# Sequential mutation of a three-helix minibinder against Csx3

The target is the bacterial CRISPR-associated protein Csx3.

Target sequence: MKVVLCGPSHSGKSCLREGLKQVIQGLHRKGQAPYPFFITACPDGEGSWYAETVRRDPVLAEKLKKNYKSKFTWKFAQKVANDVQNTSLSFNLIDVGGRIDDKNRLIMQYATHAVILSRDVNLVPEWEQFCSELKLKTIAILQSDLEGVEDKLETEIPILKGSIHGLKRGEDVSTRPMVQKLAEVLVRLSQEV

Starting minibinder sequence: EEEEEFTEEQLEYIFFFFHKLRDNGVDIDKVFPEAIRLVIEIQRGGREITIEDIHELMQRAEQ

Backbone model:
Amino acid sequence: MKVVLCGPSHSGKSCLREGLKQVIQGLHRKGQAPYPFFITACPDGEGSWYAETVRRDPVLAEKLKKNYKSKFTWKFAQKVANDVQNTSLSFNLIDVGGRIDDKNRLIMQYATHAVILSRDVNLVPEWEQFCSELKLKTIAILQSDLEGVEDKLETEIPILKGSIHGLKRGEDVSTRPMVQKLAEVLVRLSQEV
Amino acid sequence: EEEEEFTEEQLEYIFFFFHKLRDNGVDIDKVFPEAIRLVIEIQRGGREITIEDIHELMQRAEQ
């Protein structure tokens, strides 16, 4: 299973990814899911390990930051695409950049399914078209309701649709009802065939 | 001073390896010495880092 988490920038994809990670890793420890492997296709030099490195070794962190800026190139996209193509693991969730571009196309062409997260619902149709052109089966379309106070379920079948609230950096969203529901859908999908 | 011990190619391998570890929720402090040894061994062997390299390290760290 190779599922892409995609959608426009600033929709909270990283927060959702972390919440899904916590839920599915918890299920795996209970013997209820395969090991979930995560592949981040958008190189984020301000990620948690990078910030942790700055605290320990500012000189090393600066050198890594310089190399990270050069990794916004096609070389990084090619390495990630190779990982997606060649992985032998049964559960892979790929977090891609927030743009419809050739780098994302290069990576996503080796995936099988898509989850679309968008703060602006008007951008969903273009992401649906992009996924369709790449022959990805869209299994969820979710609105990111950053200012909301509750999740909303619209439909479960054939595509999980609804909204997830409060996908803000640093928030623990593993208990959000829609994060739990999406994790259930992903786990069930990973166990087919 | 410690960066004088790593070549530019080794720094690139470290970046990709640790990026993948973080993607999967690995506590870098717990695996740092083993992760560094492994990534340098892979680089010296002239091969690419694979998803299976990351997964194997993670499973060892869970034992």
């Amino acid at each position: 299973m190779k599922v892409v988490l995609c959608g426009p920038s600033h929709s909270g994809k990283s927060c959702l990814r972390e919440g899904l990670k916590q839920v599915i890793q918890g299920l795996h420890r209970k013997g209820q899911a395969p090991y979930p492997f995560f592949i981040t296709a958008c190189p984020d030099g301000e990620g948690s390990w990078y910030a942790e490195t700055v605290r320990r070794d500012p000189v090393l962190a600066e050198k890594l930051k310089k190399n990270y800026k050069s990794k916004f190139t096609w070389k990084f996209a090619q390495k990630v695409a190779n990982d997606v193509q060649n992985t032998s693991l049964s559960f892979n969730l790929i977090d891609v950049g927030g743009r419809i571009d050739d780098k994302n196309r290069l990576i996503m062409q080796y995936a099988t399914h898509a989850v679309i997260l968008s703060r602006d619902v008007n951008l969903v149709p273009e992401w649906e078209q992009f996924c369709s052109e790449l022959k990805l089966k869209t299994i969820a379309i979710l609105q990111s309701d950053l200012e909301g106070v509750e999740d909303k379920l619209e439909t479960e079948i054939p595509i999980l649709k609804g909204s997830i609230h409060g996908l803000k950096r640093g928030e623990d969203v593993s208990t959000r009802p829609m994060v739990q529901k999406l994790a259930e859908v992903l786990v069930r999908l990973s166990q087919e065939v | 001073e410690e960066e004088e011990e790593f070549t530019e190619e080794q720094l690139e391998y470290i970046f990709f390896f640790f990026h993948k570890l973080r993607d999967n929720g690995v506590d870098i402090d717990k695996v740092f010495p083993e992760a560094i040894r492994l990534v340098i061994e892979i680089q010296r062997g002239g091969r690419e880092i694979t998803i299976e390299d990351i997964h194997e390290l993670m499973q060892r760290a869970e034992q």

Every structure and every effect on binding described here is computed by a structure prediction model; these are presumably reasonable guesses, and none has been measured.

## Glutamate 12 to phenylalanine

Once glutamate 12 to phenylalanine is introduced, the predicted interaction between binder and target strengthens greatly. Residue 12 lies in the binder's first helix, where the glutamate packs on the target's Lys75 and forms a salt bridge with it. The phenylalanine gives up that charge pair but reaches Phe72, Lys75, Phe76 and Lys79 of the target. A plausible reason is that an aromatic ring suits the two target phenylalanines better than a carboxylate does. The mutation is carried forward, and this variant becomes the incumbent.

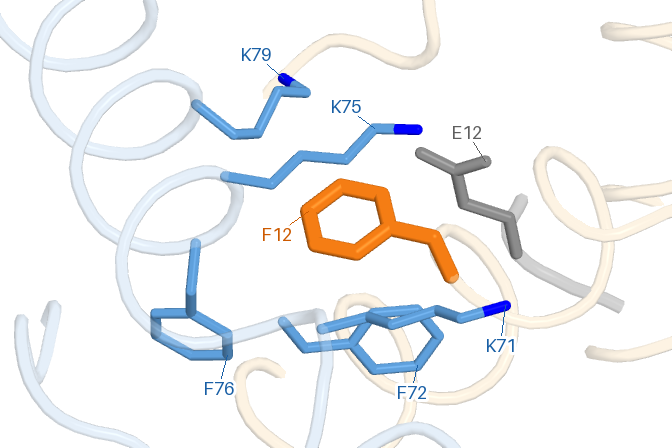
Binder mutation glutamate 12 to phenylalanine, with the old side chain in gray, the new one in orange and target residues Lys71, Phe72, Lys75, Phe76 and Lys79 in blue. Each close-up shows one of several predicted models, with close polar atoms joined by dashes; the text follows the consensus of the predictions, so the two can differ.

## Leucine 11 to threonine, with histidine 19 to valine

Against the target, the variant carrying leucine 11 to threonine and histidine 19 to valine is predicted to perform far worse than the incumbent. Both residues are in helix 1. Leu11 packs on the target's Lys63 and Leu64; Thr11 keeps Leu64, loses Lys63, and gains packing and a hydrogen bond with Asn67. His19 packs on Pro43, Trp49 and Phe76 and hydrogen-bonds to the backbone of Asp44, whereas Val19 retains only Pro43 and Phe76. The likely cost is lost nonpolar and polar contact, but the two mutations cannot be separated. Neither is kept.

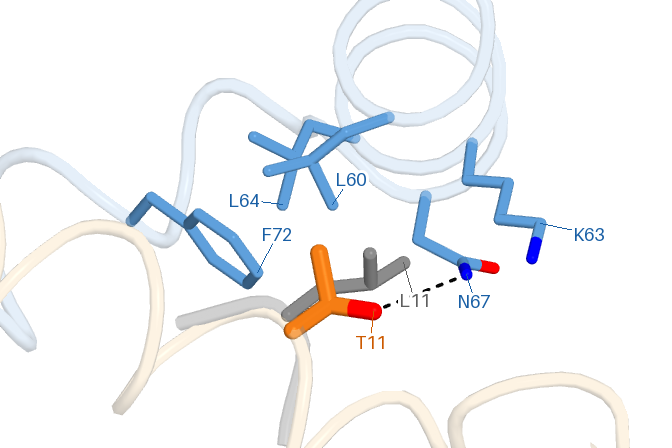
Binder mutation leucine 11 to threonine, shown with target residues Leu60, Lys63, Leu64, Asn67 and Phe72.

## Leucine 11 to glutamine, with isoleucine 28 to histidine

The variant with leucine 11 to glutamine and isoleucine 28 to histidine is set against the incumbent, and its predicted binding is found to be inferior. Gln11 makes only marginal contact with the target's Lys63, Leu64 and Phe72, where Leu11 packs firmly on the first two. At the start of helix 2, His28 still packs on Glu52, as Ile28 does. The contact loss therefore sits mainly at position 11, perhaps because a polar amide suits Leu64 poorly, although a contribution from His28 cannot be excluded. The incumbent stands.

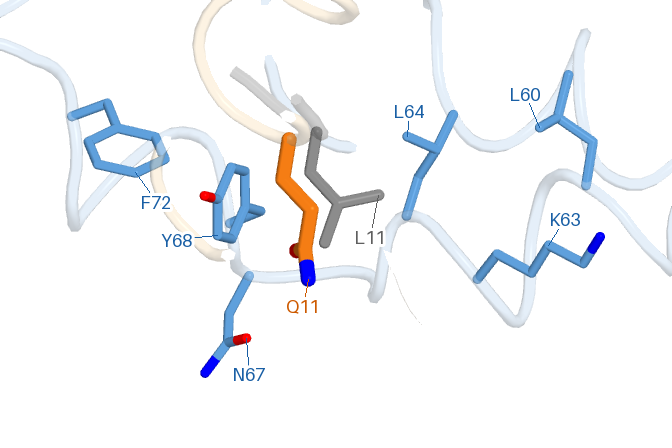
Binder mutation leucine 11 to glutamine, shown with target residues Leu60, Lys63, Leu64, Asn67, Tyr68 and Phe72.

## Phenylalanine 15 to glycine

The predicted effect of phenylalanine 15 to glycine on binding is essentially null. This is surprising from the contacts alone: in helix 1, Phe15 packs on the target's Pro43, Trp49, Leu64, Tyr68, Phe72 and Phe76, and glycine, having no side chain, leaves only faint contact with Leu64 and Tyr68. Phe12 does gain packing on Tyr68, and Glu8 on Phe72, which may compensate in part. The incumbent keeps its phenylalanine.

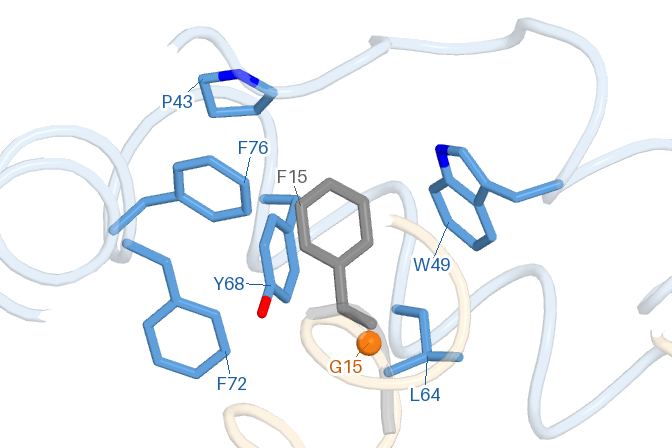
Binder mutation phenylalanine 15 to glycine, shown with target residues Pro43, Trp49, Leu64, Tyr68, Phe72 and Phe76.

## Phenylalanine 16 to tyrosine

Once phenylalanine 16 to tyrosine is introduced, binding is predicted to strengthen. Phe16, also in helix 1, packs on the target's Phe76, Lys79 and Val80. Tyr16 preserves all three contacts and adds packing and a hydrogen bond with Asp83. The gain probably reflects the added hydroxyl, which offers the acidic Asp83 a polar partner while the aromatic ring is retained. The mutation is carried forward in a new incumbent.

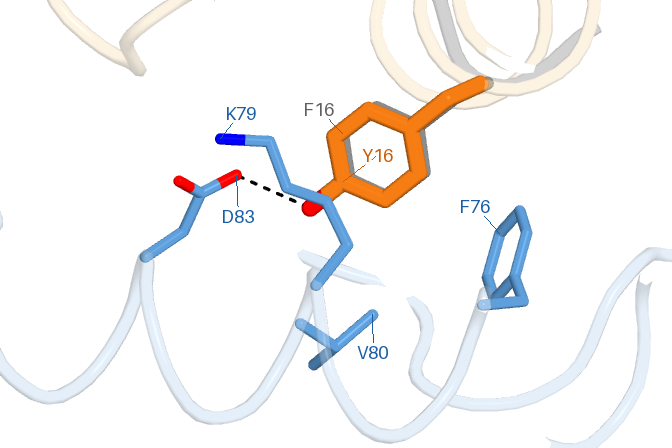
Binder mutation phenylalanine 16 to tyrosine, shown with target residues Phe76, Lys79, Val80 and Asp83.

## Phenylalanine 15 to tryptophan, with isoleucine 51 to phenylalanine

Against the target, the variant with phenylalanine 15 to tryptophan and isoleucine 51 to phenylalanine is predicted to perform about on par with the incumbent. Trp15 keeps every target contact of Phe15 except Leu64. In helix 3, Ile51 packs on Phe37, Ile39, Asp83, Thr87 and Leu89; Phe51 exchanges Leu89 for Val84. Losses and gains are both small, which is consistent with the result. Neither mutation is adopted.

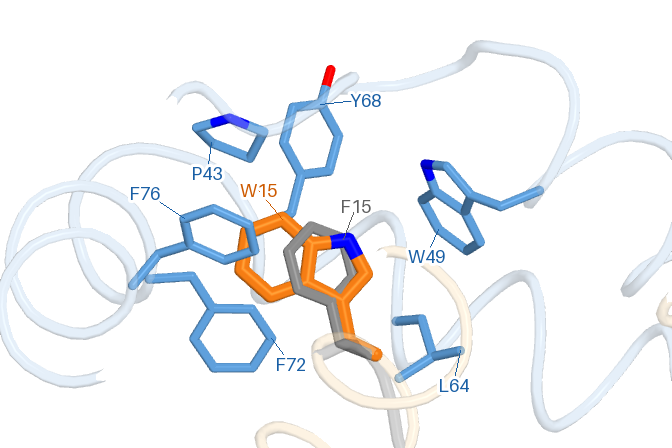
Binder mutation phenylalanine 15 to tryptophan, shown with target residues Pro43, Trp49, Leu64, Tyr68, Phe72 and Phe76.

## Phenylalanine 12 to tyrosine, with asparagine 24 to glutamine

The variant with phenylalanine 12 to tyrosine and asparagine 24 to glutamine is compared with the incumbent, and its predicted binding is inferior. Tyr12 still packs on the target's Phe72 and Lys75 and gains a hydrogen bond to the backbone of Lys75, but loses Phe76 and Lys79. At the end of helix 1, Gln24 reproduces the contacts of Asn24 with Gln25, Phe37 and Phe38. The lost packing at position 12 is the likelier cause, though the pair is tested only together. Both mutations are dropped.

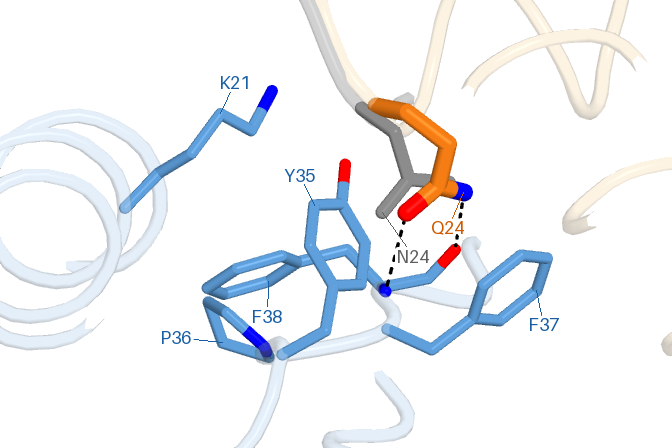
Binder mutation asparagine 24 to glutamine, shown with target residues Lys21, Tyr35, Pro36, Phe37 and Phe38.

## Lysine 20 to glutamine

The predicted effect of lysine 20 to glutamine on binding is unfavorable. In the incumbent, Lys20 of helix 1 packs on the target's Ile39 and hydrogen-bonds to the backbone of Thr40. Gln20 keeps that hydrogen bond and packs on Thr40, but no longer on Ile39. Loss of the lysine's positive charge may also matter, since the hydrogen bond alone evidently does not preserve the prediction. Lysine remains.

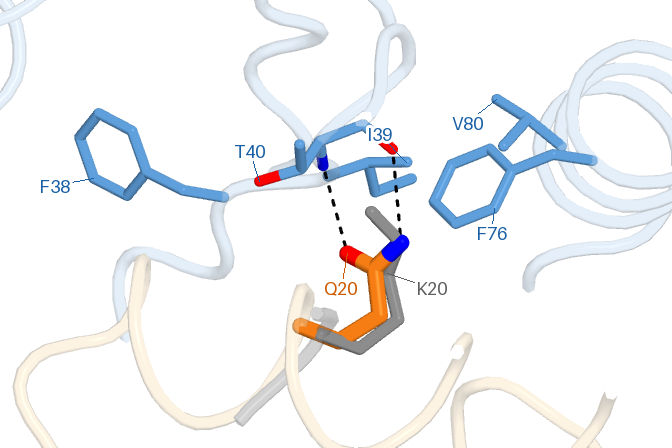
Binder mutation lysine 20 to glutamine, shown with target residues Phe38, Ile39, Thr40, Phe76 and Val80.

## Phenylalanine 6 to leucine

Once phenylalanine 6 to leucine is introduced, the predicted interaction persists nearly unaltered. Phe6 sits in the loop before helix 1 and packs on a single target residue, Leu60; the smaller Leu6 hardly reaches it. With so little contact at stake, a small effect is unsurprising. The incumbent is unchanged.

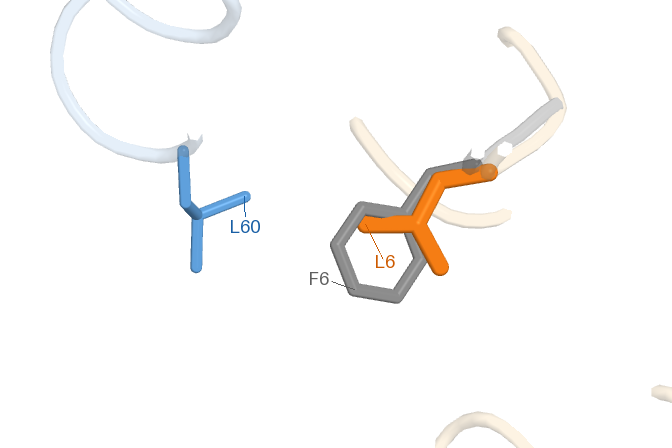
Binder mutation phenylalanine 6 to leucine, shown with target residue Leu60.

## Phenylalanine 15 to methionine, with isoleucine 51 to phenylalanine

Against the target, the variant with phenylalanine 15 to methionine and isoleucine 51 to phenylalanine is predicted to perform about as well as the incumbent. Met15 packs on Trp49, Tyr68, Phe72 and Phe76 but loses Pro43 and Leu64, while Phe51 again takes up Val84 in place of Leu89. Methionine is flexible and nonpolar, which may be why much of the packing survives. Neither mutation is retained.

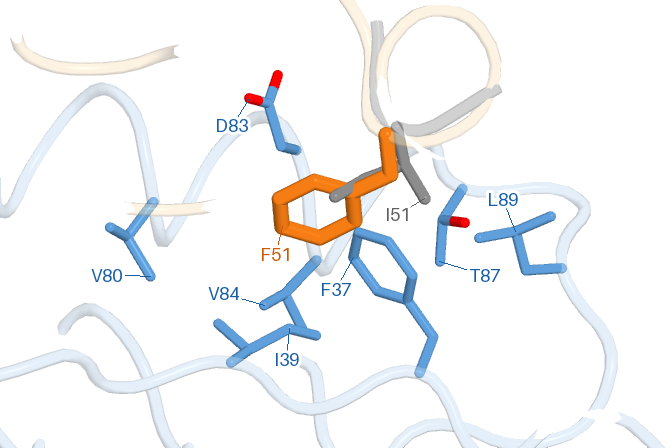
Binder mutation isoleucine 51 to phenylalanine, shown with target residues Phe37, Ile39, Val80, Asp83, Val84, Thr87 and Leu89.

## Histidine 19 to methionine

The histidine 19 to methionine variant is set against the incumbent, and its predicted binding is nearly indistinguishable. Met19 continues to pack on the target's Pro43, Trp49 and Phe76, but loses contact with Asp44, including the hydrogen bond to its backbone. Retained nonpolar packing may offset the missing polar contact. Histidine stays in the incumbent.

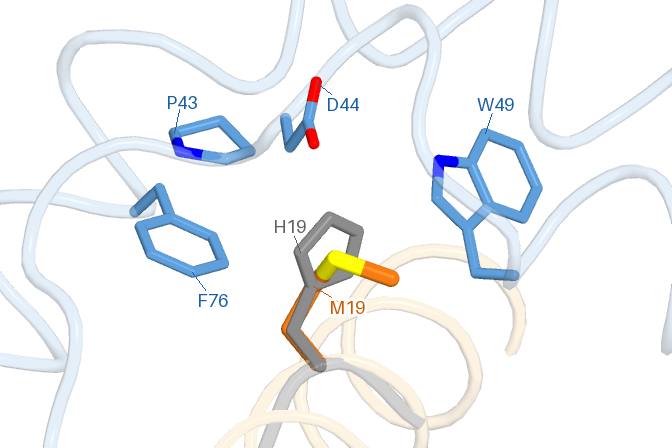
Binder mutation histidine 19 to methionine, shown with target residues Pro43, Asp44, Trp49 and Phe76.

## Lysine 20 to tyrosine, with isoleucine 51 to methionine

The predicted effect of lysine 20 to tyrosine and isoleucine 51 to methionine on binding is strongly unfavorable. Tyr20 packs on Phe37 and Ile39 and hydrogen-bonds to Asp83, but gives up the bond to the backbone of Thr40. Met51 keeps the contacts of Ile51 apart from Leu89. As with glutamine at position 20, the lysine's positive charge is gone, which may contribute; the share due to Met51 is unknown. Both mutations are discarded.

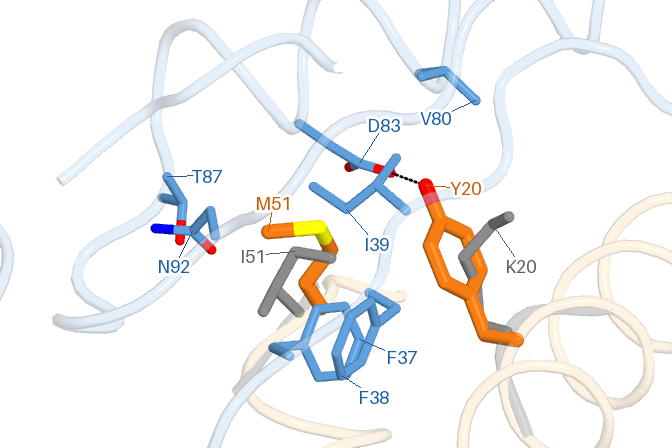
Binder mutations lysine 20 to tyrosine and isoleucine 51 to methionine, shown with target residues Phe37, Phe38, Ile39, Val80, Asp83, Thr87 and Asn92.

## Valine 26 to alanine, with isoleucine 51 to phenylalanine

Once valine 26 to alanine and isoleucine 51 to phenylalanine are introduced, binding is predicted to strengthen. Residue 26, in the loop between helices 1 and 2, has no steady target contact before or after. Phe51 packs on Phe37, Ile39, Asp83, Val84 and Thr87, losing Leu89, which Glu52 now contacts. The larger aromatic side chain may help, but the contacts do not show which mutation is responsible. Both are carried forward in the new incumbent.

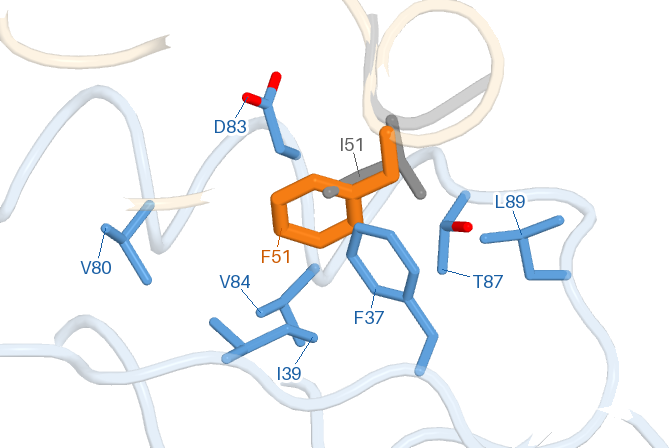
Binder mutation isoleucine 51 to phenylalanine in the variant with alanine 26, shown with target residues Phe37, Ile39, Val80, Asp83, Val84, Thr87 and Leu89.

## Glutamate 3 to serine, with aspartate 29 to glycine

Against the target, the variant with glutamate 3 to serine and aspartate 29 to glycine is predicted to perform better than the incumbent. Residue 3, near the binder's N-terminus, has no steady target contact with either side chain. In helix 2, Asp29 forms a salt bridge with the target's Arg55; Gly29 loses it but keeps a backbone hydrogen bond to Arg56. Phe18 and Ile28 gain packing on Trp49, yet the contacts do not clearly explain the improvement or divide it between the mutations. Both are carried forward.

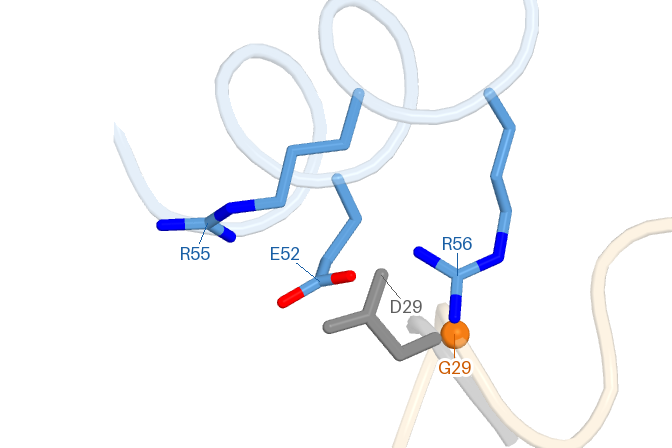
Binder mutation aspartate 29 to glycine, shown with target residues Glu52, Arg55 and Arg56.

## Glutamate 9 to aspartate

The glutamate 9 to aspartate variant is set against the incumbent, and its predicted binding is much the same. Glu9, in helix 1, only grazes the target's Lys75, whereas Asp9 forms a salt bridge with it. Both side chains are acidic, so the change in character is small. Glutamate is kept.

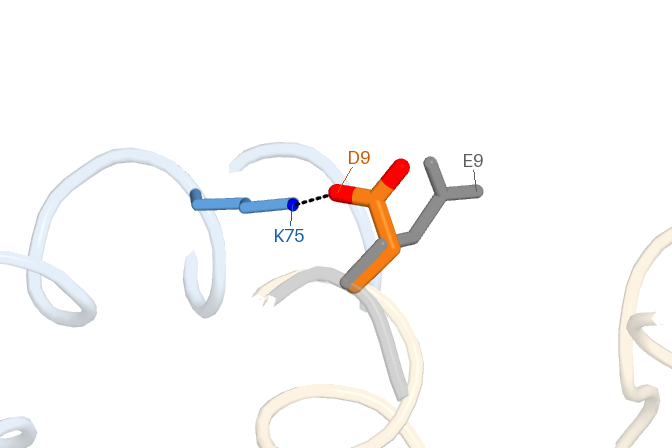
Binder mutation glutamate 9 to aspartate, shown with target residue Lys75.

## The final design

The best design overall is the incumbent with serine 3 and glycine 29, which also carries Phe12, Tyr16, Ala26 and Phe51. It is predicted to bind far better than the starting design.

Final minibinder sequence: EESEEFTEEQLFYIFYFFHKLRDNGADIGKVFPEAIRLVIEIQRGGREITFEDIHELMQRAEQ

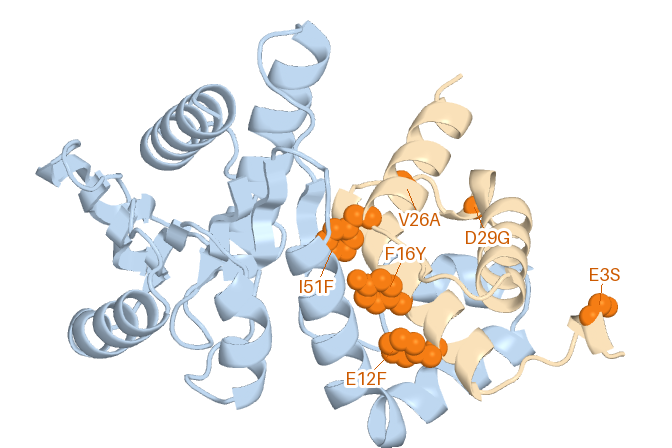
The whole final complex, with the target in pale blue, the binder in pale orange and the side chains that differ from the start as orange spheres.

## What this target wants from a binder

The predictions favor a first helix that presents nonpolar and aromatic side chains to the target's helical surface. Position 12 carries the clearest lesson: phenylalanine, packed among Phe72, Lys75, Phe76 and Lys79, is much preferred to glutamate, and tyrosine fares worse in a paired test. Position 16 favors tyrosine, which combines packing with a hydrogen bond to Asp83. Leucine appears preferable at position 11, since both polar replacements accompany losses, though never alone. Lysine is favored at position 20: glutamine is worse by itself, and tyrosine is much worse alongside a second mutation.

In helix 3, phenylalanine at position 51 is compatible with strong predicted binding against Phe37, Ile39 and Val84, but its own contribution is unresolved. Positions 6, 9, 15 and 19 tolerate the single substitutions tried, so extensive contact, as at Phe15, does not guarantee sensitivity. The predictions advise against placing polar groups on the nonpolar helical surface without a clear partner, and against removing Lys20. They also caution against counting salt bridges as gains in themselves: losing those of Glu12 and Asp29 accompanies improvement, and gaining one at Asp9 changes little.